# Reviewing minibinder mutations against a Burkholderia head-tail connector protein

The site on this head-tail connector protein from Burkholderia poses a problem of uneven chemistry. Its helices expose glycines and alanines, which offer little side chain to grip, beside bulky aromatic and aliphatic residues, with charged groups around the edges. A binder has to cover this mixed surface while paying for every polar group it takes away from water. The structures and binding outcomes described here were all computed predictions, and none was measured.

The target sequence, possibly one domain of the full protein: MRDERAGIVIDLTRAKLQCRVDGDEEDALIEGYIGAARIGVEKYLKRKLYDTPEALAAADDPSGLVVDDAHEHAMLLLIGEWYAHRESSGPATGELPHAVTWLISSDRFYTV

The starting design, a 75-residue minibinder: HSESSLEIIKEPMEKYHFFSDQIYKKLKENPDISKDEIKKEMKKEFKNYDEDMMEHMFKYIDNVYKKMEKKKKSQ

A model of the two together, with the target as the first chain:
Amino acid sequence: MRDERAGIVIDLTRAKLQCRVDGDEEDALIEGYIGAARIGVEKYLKRKLYDTPEALAAADDPSGLVVDDAHEHAMLLLIGEWYAHRESSGPATGELPHAVTWLISSDRFYTV
Amino acid sequence: HSESSLEIIKEPMEKYHFFSDQIYKKLKENPDISKDEIKKEMKKEFKNYDEDMMEHMFKYIDNVYKKMEKKKKSQ
């Protein structure tokens, strides 16, 4: 029996390409950003993301979603922004890219 | 407030940074602390983090210790 804990993890190689990182010295940091990005998107959507339709079906989660390209792009944008500004002396926050919520807001489960 | 979406999405990253800072502090104060003991201490200190967040943070601890063990063997 497969465990329903198969959550979405952006591949580390893709995340490192987003951040323009070549070595493995920051793998632990970037994996932390990958997890934070998934959790942030899921909290915004009020829905869990699953890697495959099979994982969603096994979880029997009526509010769940299979991850799509828009969800992945939103997570990569978050990872890249957080990595780029990890050492900023102030919020270089030009805020998160407007594109993040534009990519995923139509999947939001509640209007609140 | 109009930035509520931004704060929801940013919260996990901020929590991750606080957690990781505490890990490095504990390693500086007690470099011999075991992976199991540091996980116990962090779970107790950060008990207000939800289960999803703690699961990811424990994976981070695993990766930190994996790198430390590789460095010791290369000496």

In the starting model, the binder's first helix ran across the target from Y44 and L96 to Y33 and L29, while its third helix lay against target A28, G35 and I39. At each step a script made one mutation in the parent sequence, meaning the leading design at that point, and the variant was compared with that parent.

## Step 1: I to M at position 8

Binder I8, in the first helix, rested against target K43 and Y44. With methionine there, the design was expected to be a weaker binder, and the mutation was dropped. The variant could not be placed reliably on the target, so its contacts were unknown. A branched, fairly rigid isoleucine may have suited this spot better than a flexible chain.

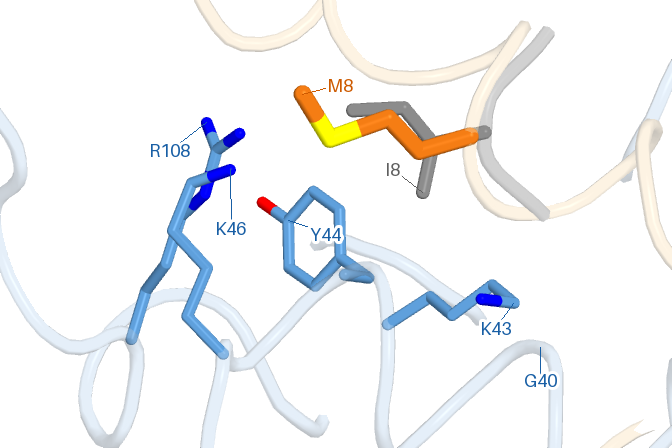
I to M at position 8 beside target K43 and Y44, with the old side chain in gray, the new one in orange and target residues in blue. Here and below, any dashes link polar atoms that lie close in one sampled model; a bond that most other predictions lack is treated as absent in the text.

## Step 2: H to V at position 56

In the third helix, binder H56 lay on target G35 and I39. The valine variant scored above the starting design and became the parent sequence. V56 sat over target G32 and G35, while a hydrogen bond from binder N63 to target E31 disappeared. Glycines leave the backbone of a helix exposed, and a small nonpolar side chain probably covered that surface more comfortably than a polar ring.

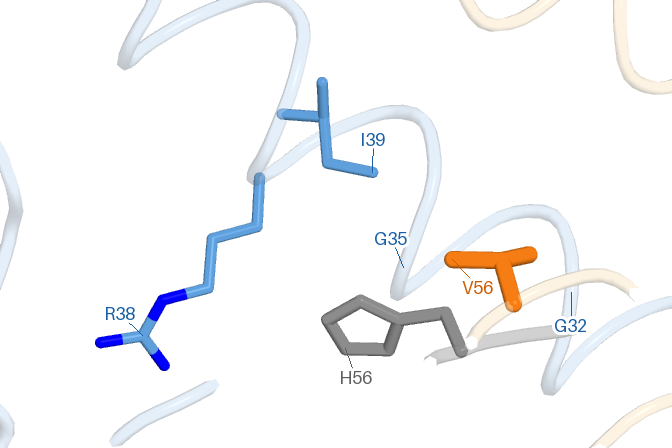
H to V at position 56, with target G32, G35, R38 and I39.

## Step 3: I to F at position 9

Binder I9 reached from the first helix into a hydrophobic group formed by target Y44, L78 and L96. Phenylalanine scored below the parent sequence, which kept its isoleucine. No dependable pose emerged for the variant. Since both residues are hydrophobic, the likely difficulty was shape, with a broad, flat ring fitting poorly where a compact aliphatic group had been.

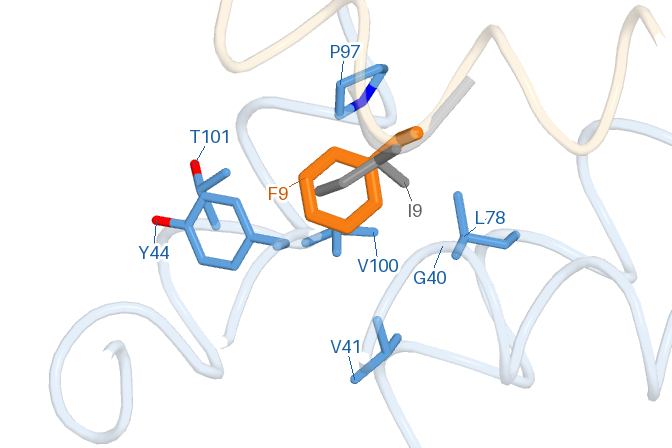
I to F at position 9, among target residues including Y44, L78 and V100.

## Step 4: K to R at position 10

Binder K10 donated a hydrogen bond to the backbone of target G94 and leaned on target L96. Arginine left the predicted binding about the same and was not adopted. It kept the hydrogen bond but not the L96 contact, which suggested that either long, basic side chain could serve this target loop.

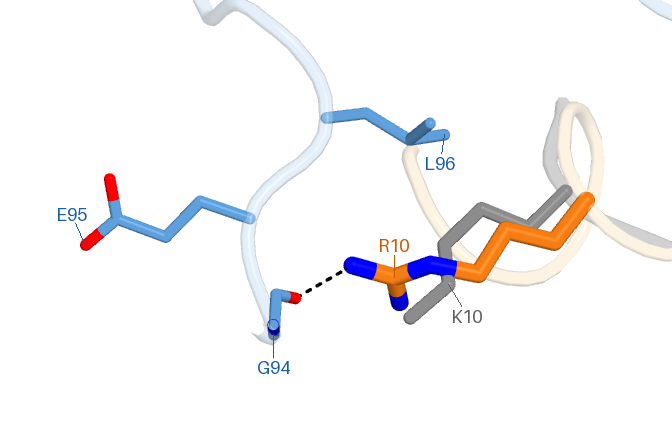
K to R at position 10, next to target G94, E95 and L96.

## Step 5: E to N at position 11

Binder E11, in the first helix, only grazed target K43. The asparagine variant was expected to be a much weaker binder and was discarded. Its placement on the target was uncertain, and so faint an original contact did not explain the size of the loss. Removing a negative charge near the lysine may have mattered, as may asparagine's poor tendency to form helices.

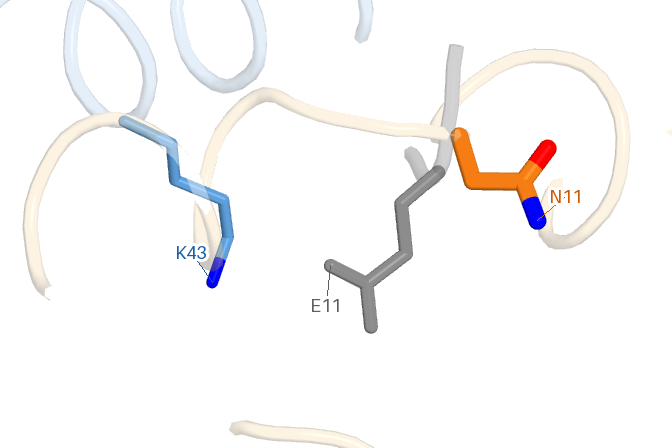
E to N at position 11 near target K43, with the variant overlaid on the parent's pose.

## Step 6: H to Q at position 1

At the binder's N-terminus, H1 brushed target Y44 and S105. Glutamine scored level with the parent sequence, so histidine stayed. Q1 made no lasting contact with the target, and the original light touch apparently contributed little.

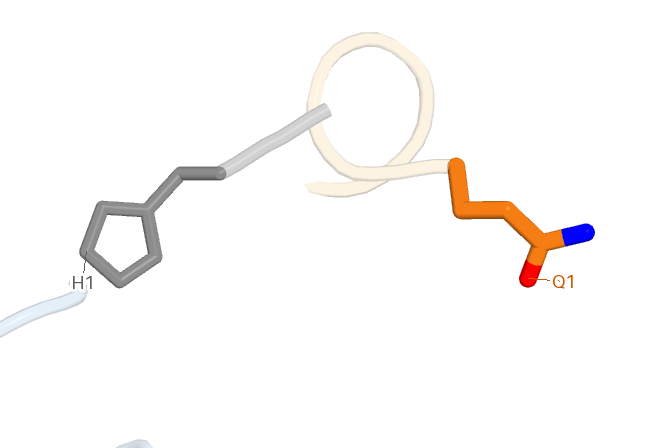
H to Q at position 1, with the old binder overlaid on the new pose and no target residue near enough to draw.

## Step 7: E to I at position 14

Binder E14 sat in the first helix, in marginal contact with target A92. Swapping it for isoleucine made no appreciable difference to predicted binding, and the parent sequence stood. I14 only skimmed target P91 and A92, probably burying too little surface to benefit from being hydrophobic.

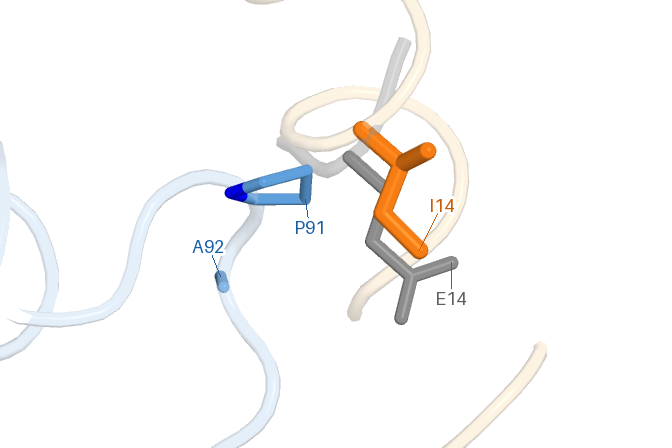
E to I at position 14, beside target P91 and A92.

## Step 8: I to Y at position 9

This step returned to binder I9, nestled among target Y44, L78 and L96. Tyrosine scored far below the parent sequence and was rejected. As with phenylalanine, the pose was unreliable. The larger loss was consistent with a ring that fitted badly and also brought a hydroxyl into nonpolar surroundings.

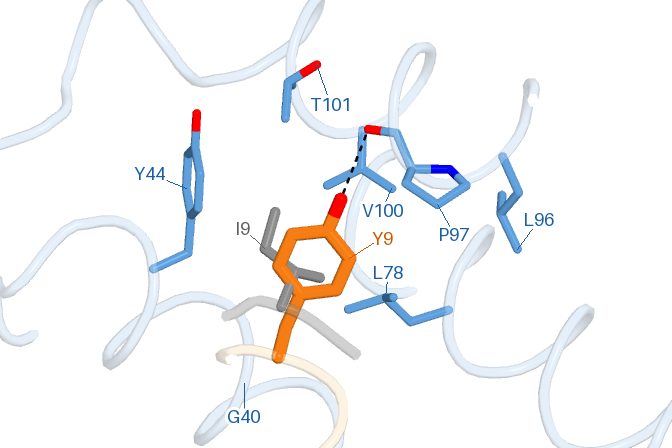
I to Y at position 9, with target residues including Y44, L78 and L96.

## Step 9: H to P at position 1

Binder H1, with its slight reach toward target Y44 and S105, was replaced by proline. The two designs scored alike, and the mutation was not kept. P1 just reached target T101, and binder M53 gained a contact with target I39. Ahead of the first helix, even a backbone-constraining residue seemed to be tolerated.

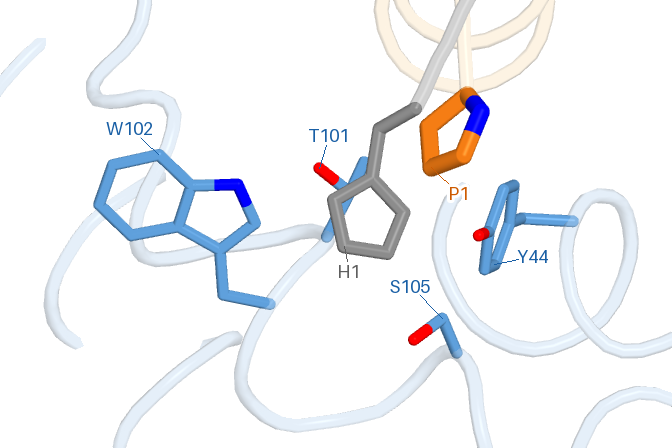
H to P at position 1, near target Y44, T101, W102 and S105.

## Step 10: Y to F at position 16

Binder Y16, in the first helix, covered target L29, G32 and Y33, and its hydroxyl hydrogen-bonded to the backbone of L29. With phenylalanine, the design was expected to be a much stronger binder, and it became the parent sequence.

F16 covered the same target residues without the hydrogen bond, while binder I8 lost contact with target Y44. The patch probably preferred a wholly nonpolar side chain. A helical backbone already has hydrogen-bond partners of its own, so the hydroxyl may have gained less from its bond than it cost to remove from water and accommodate.

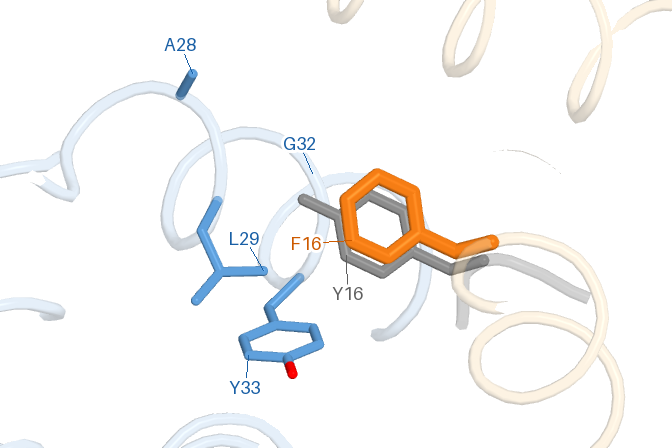
Y to F at position 16, against target A28, L29, G32 and Y33.

## Step 11: N to T at position 63

Binder N63, in the third helix, touched target A28. Threonine scored on a par with the parent sequence and was not carried forward. T63 kept that contact and hydrogen-bonded to target E31, and binder K67 gained a hydrogen bond to the backbone of target D24. Such bonds at the rim compete with water, which may be why they brought no net gain.

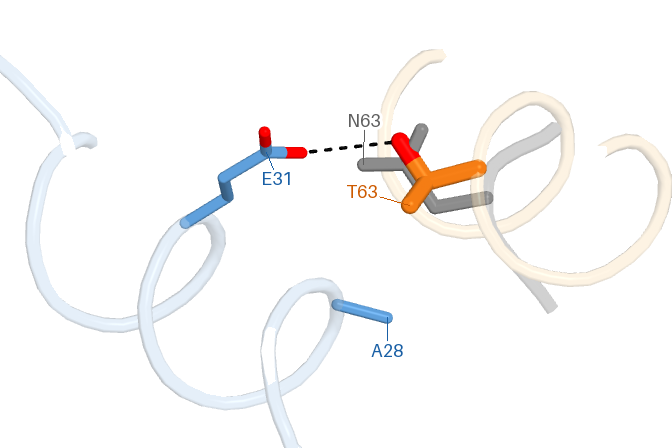
N to T at position 63, with target A28 and E31.

## Step 12: P to I at position 12

Binder P12, within the first helix, fitted against target A36, I39 and G40. The isoleucine variant was expected to be a weaker binder, so proline remained. I12 touched target A36, I39 and K43 but no longer G40, although binder I9 now reached that glycine and binder V56 reached target I39. Proline often disrupts helices, yet here its compact ring, or the bend it can impose, may have allowed a closer approach.

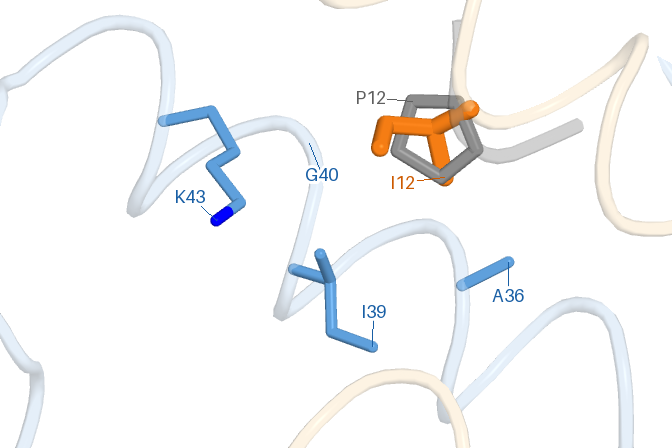
P to I at position 12, facing target A36, I39, G40 and K43.

## Step 13: V to Y at position 56

In the current parent sequence, binder V56 rested on target G35. Tyrosine scored far below it and was discarded. Y56 touched target G35 and I39, as histidine once had. Binder I8 and M53 picked up target Y44 and I39, respectively, while binder H17 stopped stacking against target Y33. Both rings tried here fared worse than valine, suggesting that bulk over the glycines disturbed the seating of the helices despite the added contacts.

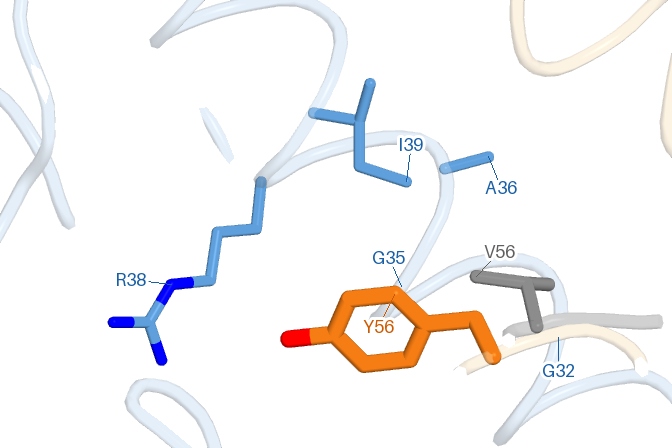
V to Y at position 56, with target residues including G32, G35 and I39.

## Step 14: E to K at position 55

Binder E55, in the third helix, had no persistent partner on the target. Reversing its charge left predicted binding essentially unchanged, and glutamate was retained. K55 found no partner either, so this position probably faced mostly solvent. Binder M13 lost contact with target Y33 at no evident cost.

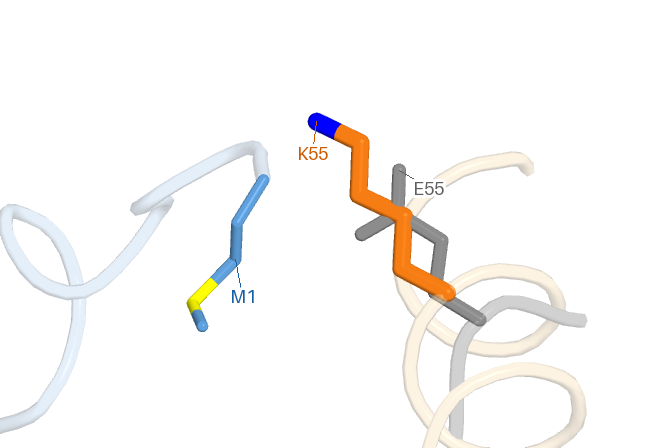
E to K at position 55, shown with target M1.

## Step 15: I to R at position 9

Arginine was put in place of binder I9, which still lay against target Y44, L78 and L96. This design was expected to be a far weaker binder than the parent sequence and was dropped. The prediction settled on no trustworthy arrangement. A large, charged group would probably be costly to bury among those hydrophobic residues.

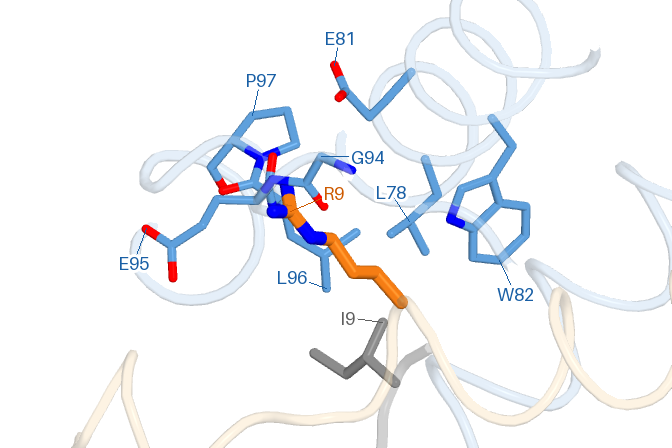
I to R at position 9 near target L78, E81, W82 and L96, with the variant overlaid on the parent's pose.

## Step 16: I to K at position 9

Lysine next replaced binder I9 in the cluster of target Y44, L78 and L96. It scored far below the parent sequence, and isoleucine stayed. The binding mode was again unresolved. Lysine's slimmer chain still ends in a charge, and together the variants here suggested a pocket selective for both shape and nonpolar character.

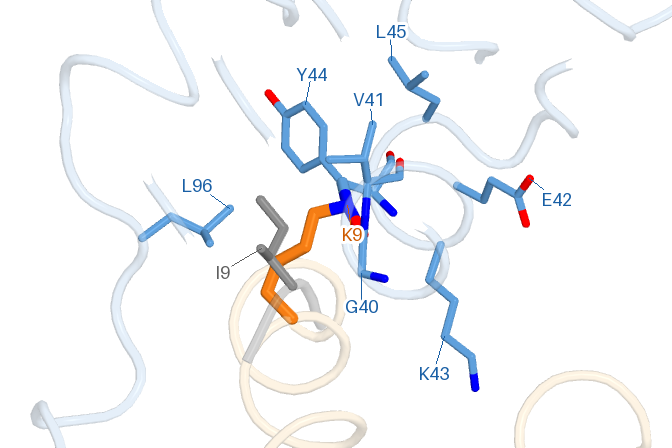
I to K at position 9, with target residues including G40, Y44 and L96.

## Step 17: F to V at position 16

Binder F16 spanned target L29, G32 and Y33. Valine scored about the same, and the parent sequence kept phenylalanine. V16 held on to target G32 and Y33, while binder Y60 took up target L29 and binder V56 reached target G32. With neighbors able to cover the vacated surface, a ring appeared unnecessary, supporting the inference that tyrosine's drawback had been its hydroxyl.

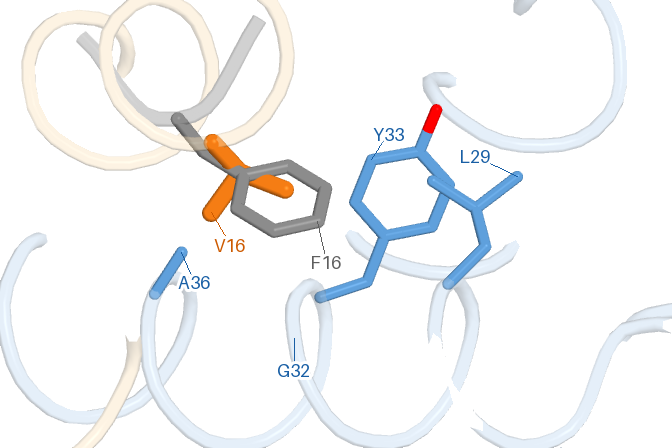
F to V at position 16, beside target L29, G32, Y33 and A36.

## Step 18: S to A at position 74

Binder S74, at the far end of the third helix, had no regular contact with the target. The alanine variant was expected to be a stronger binder and became the parent sequence.

A74 also stayed clear of the target. Elsewhere, binder L6 and E7 came against target T93, with E7 forming a hydrogen bond, and binder H17 no longer stacked against target Y33. Alanine favors helices more than serine does and may have steadied the binder, but the contacts did not show how so distant a mutation produced these shifts.

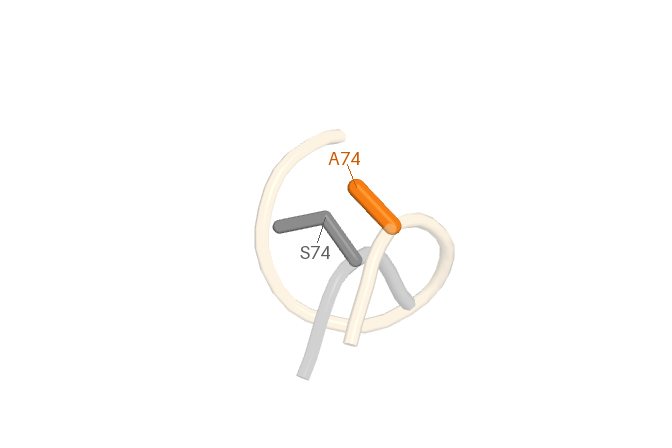
S to A at position 74, with no target residue close enough to draw.

## Step 19: H to L at position 17

Binder H17, in the first helix, hydrogen-bonded to target Y33 and the backbone of target S88, and lay against target W82, R86 and S89. Leucine scored far below the parent sequence and was rejected. L17 touched only target P91, and the contacts of binder L6 and E7 with target T93 vanished too. Leucine's side chain cannot form hydrogen bonds, so the mutation probably removed a polar anchor that helped hold the neighboring target loop against the binder.

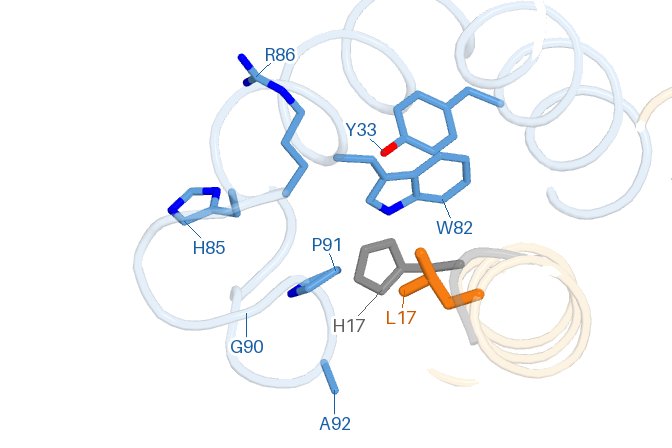
H to L at position 17, among target residues including Y33, W82, R86 and P91.

## The resulting design

The best design combined H to V at position 56, Y to F at position 16 and S to A at position 74. It was expected to be a much stronger binder than the starting design, and its interface was predicted with confidence.

Its sequence: HSESSLEIIKEPMEKFHFFSDQIYKKLKENPDISKDEIKKEMKKEFKNYDEDMMEVMFKYIDNVYKKMEKKKKAQ

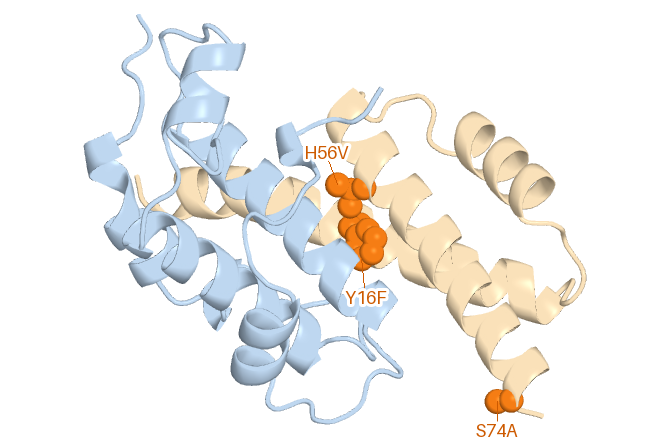
The whole final complex, with the target in pale blue, the binder in pale orange and the side chains that differ from the start as orange spheres.

## What the predictions favored for this target

The binder's first helix carried most of the modelled interface. The predictions favored isoleucine at binder position 9, enclosed by target G40, V41, Y44, L78, V100 and T101, and went against both rings and positive charges there. They preferred isoleucine to methionine at binder position 8 and proline to isoleucine at 12. Binder L6 and M13 extended the hydrophobic face but were never varied.

Over the target's exposed glycines, the predictions favored nonpolar side chains: phenylalanine or valine at binder position 16, without tyrosine's hydroxyl, and valine rather than a ring at 56. The polar residues worth preserving were binder H17, with its hydrogen bonds, and binder E11, which formed a salt bridge with target K43 in the final model. The mutations tried at binder positions 1, 10, 14, 55 and 63 changed little, while alanine at 74 helped from outside the interface. Overall, the predictions favored a compact, close-fitting nonpolar face with those polar residues intact, and gave no reason to add bulk or rim hydrogen bonds for their own sake.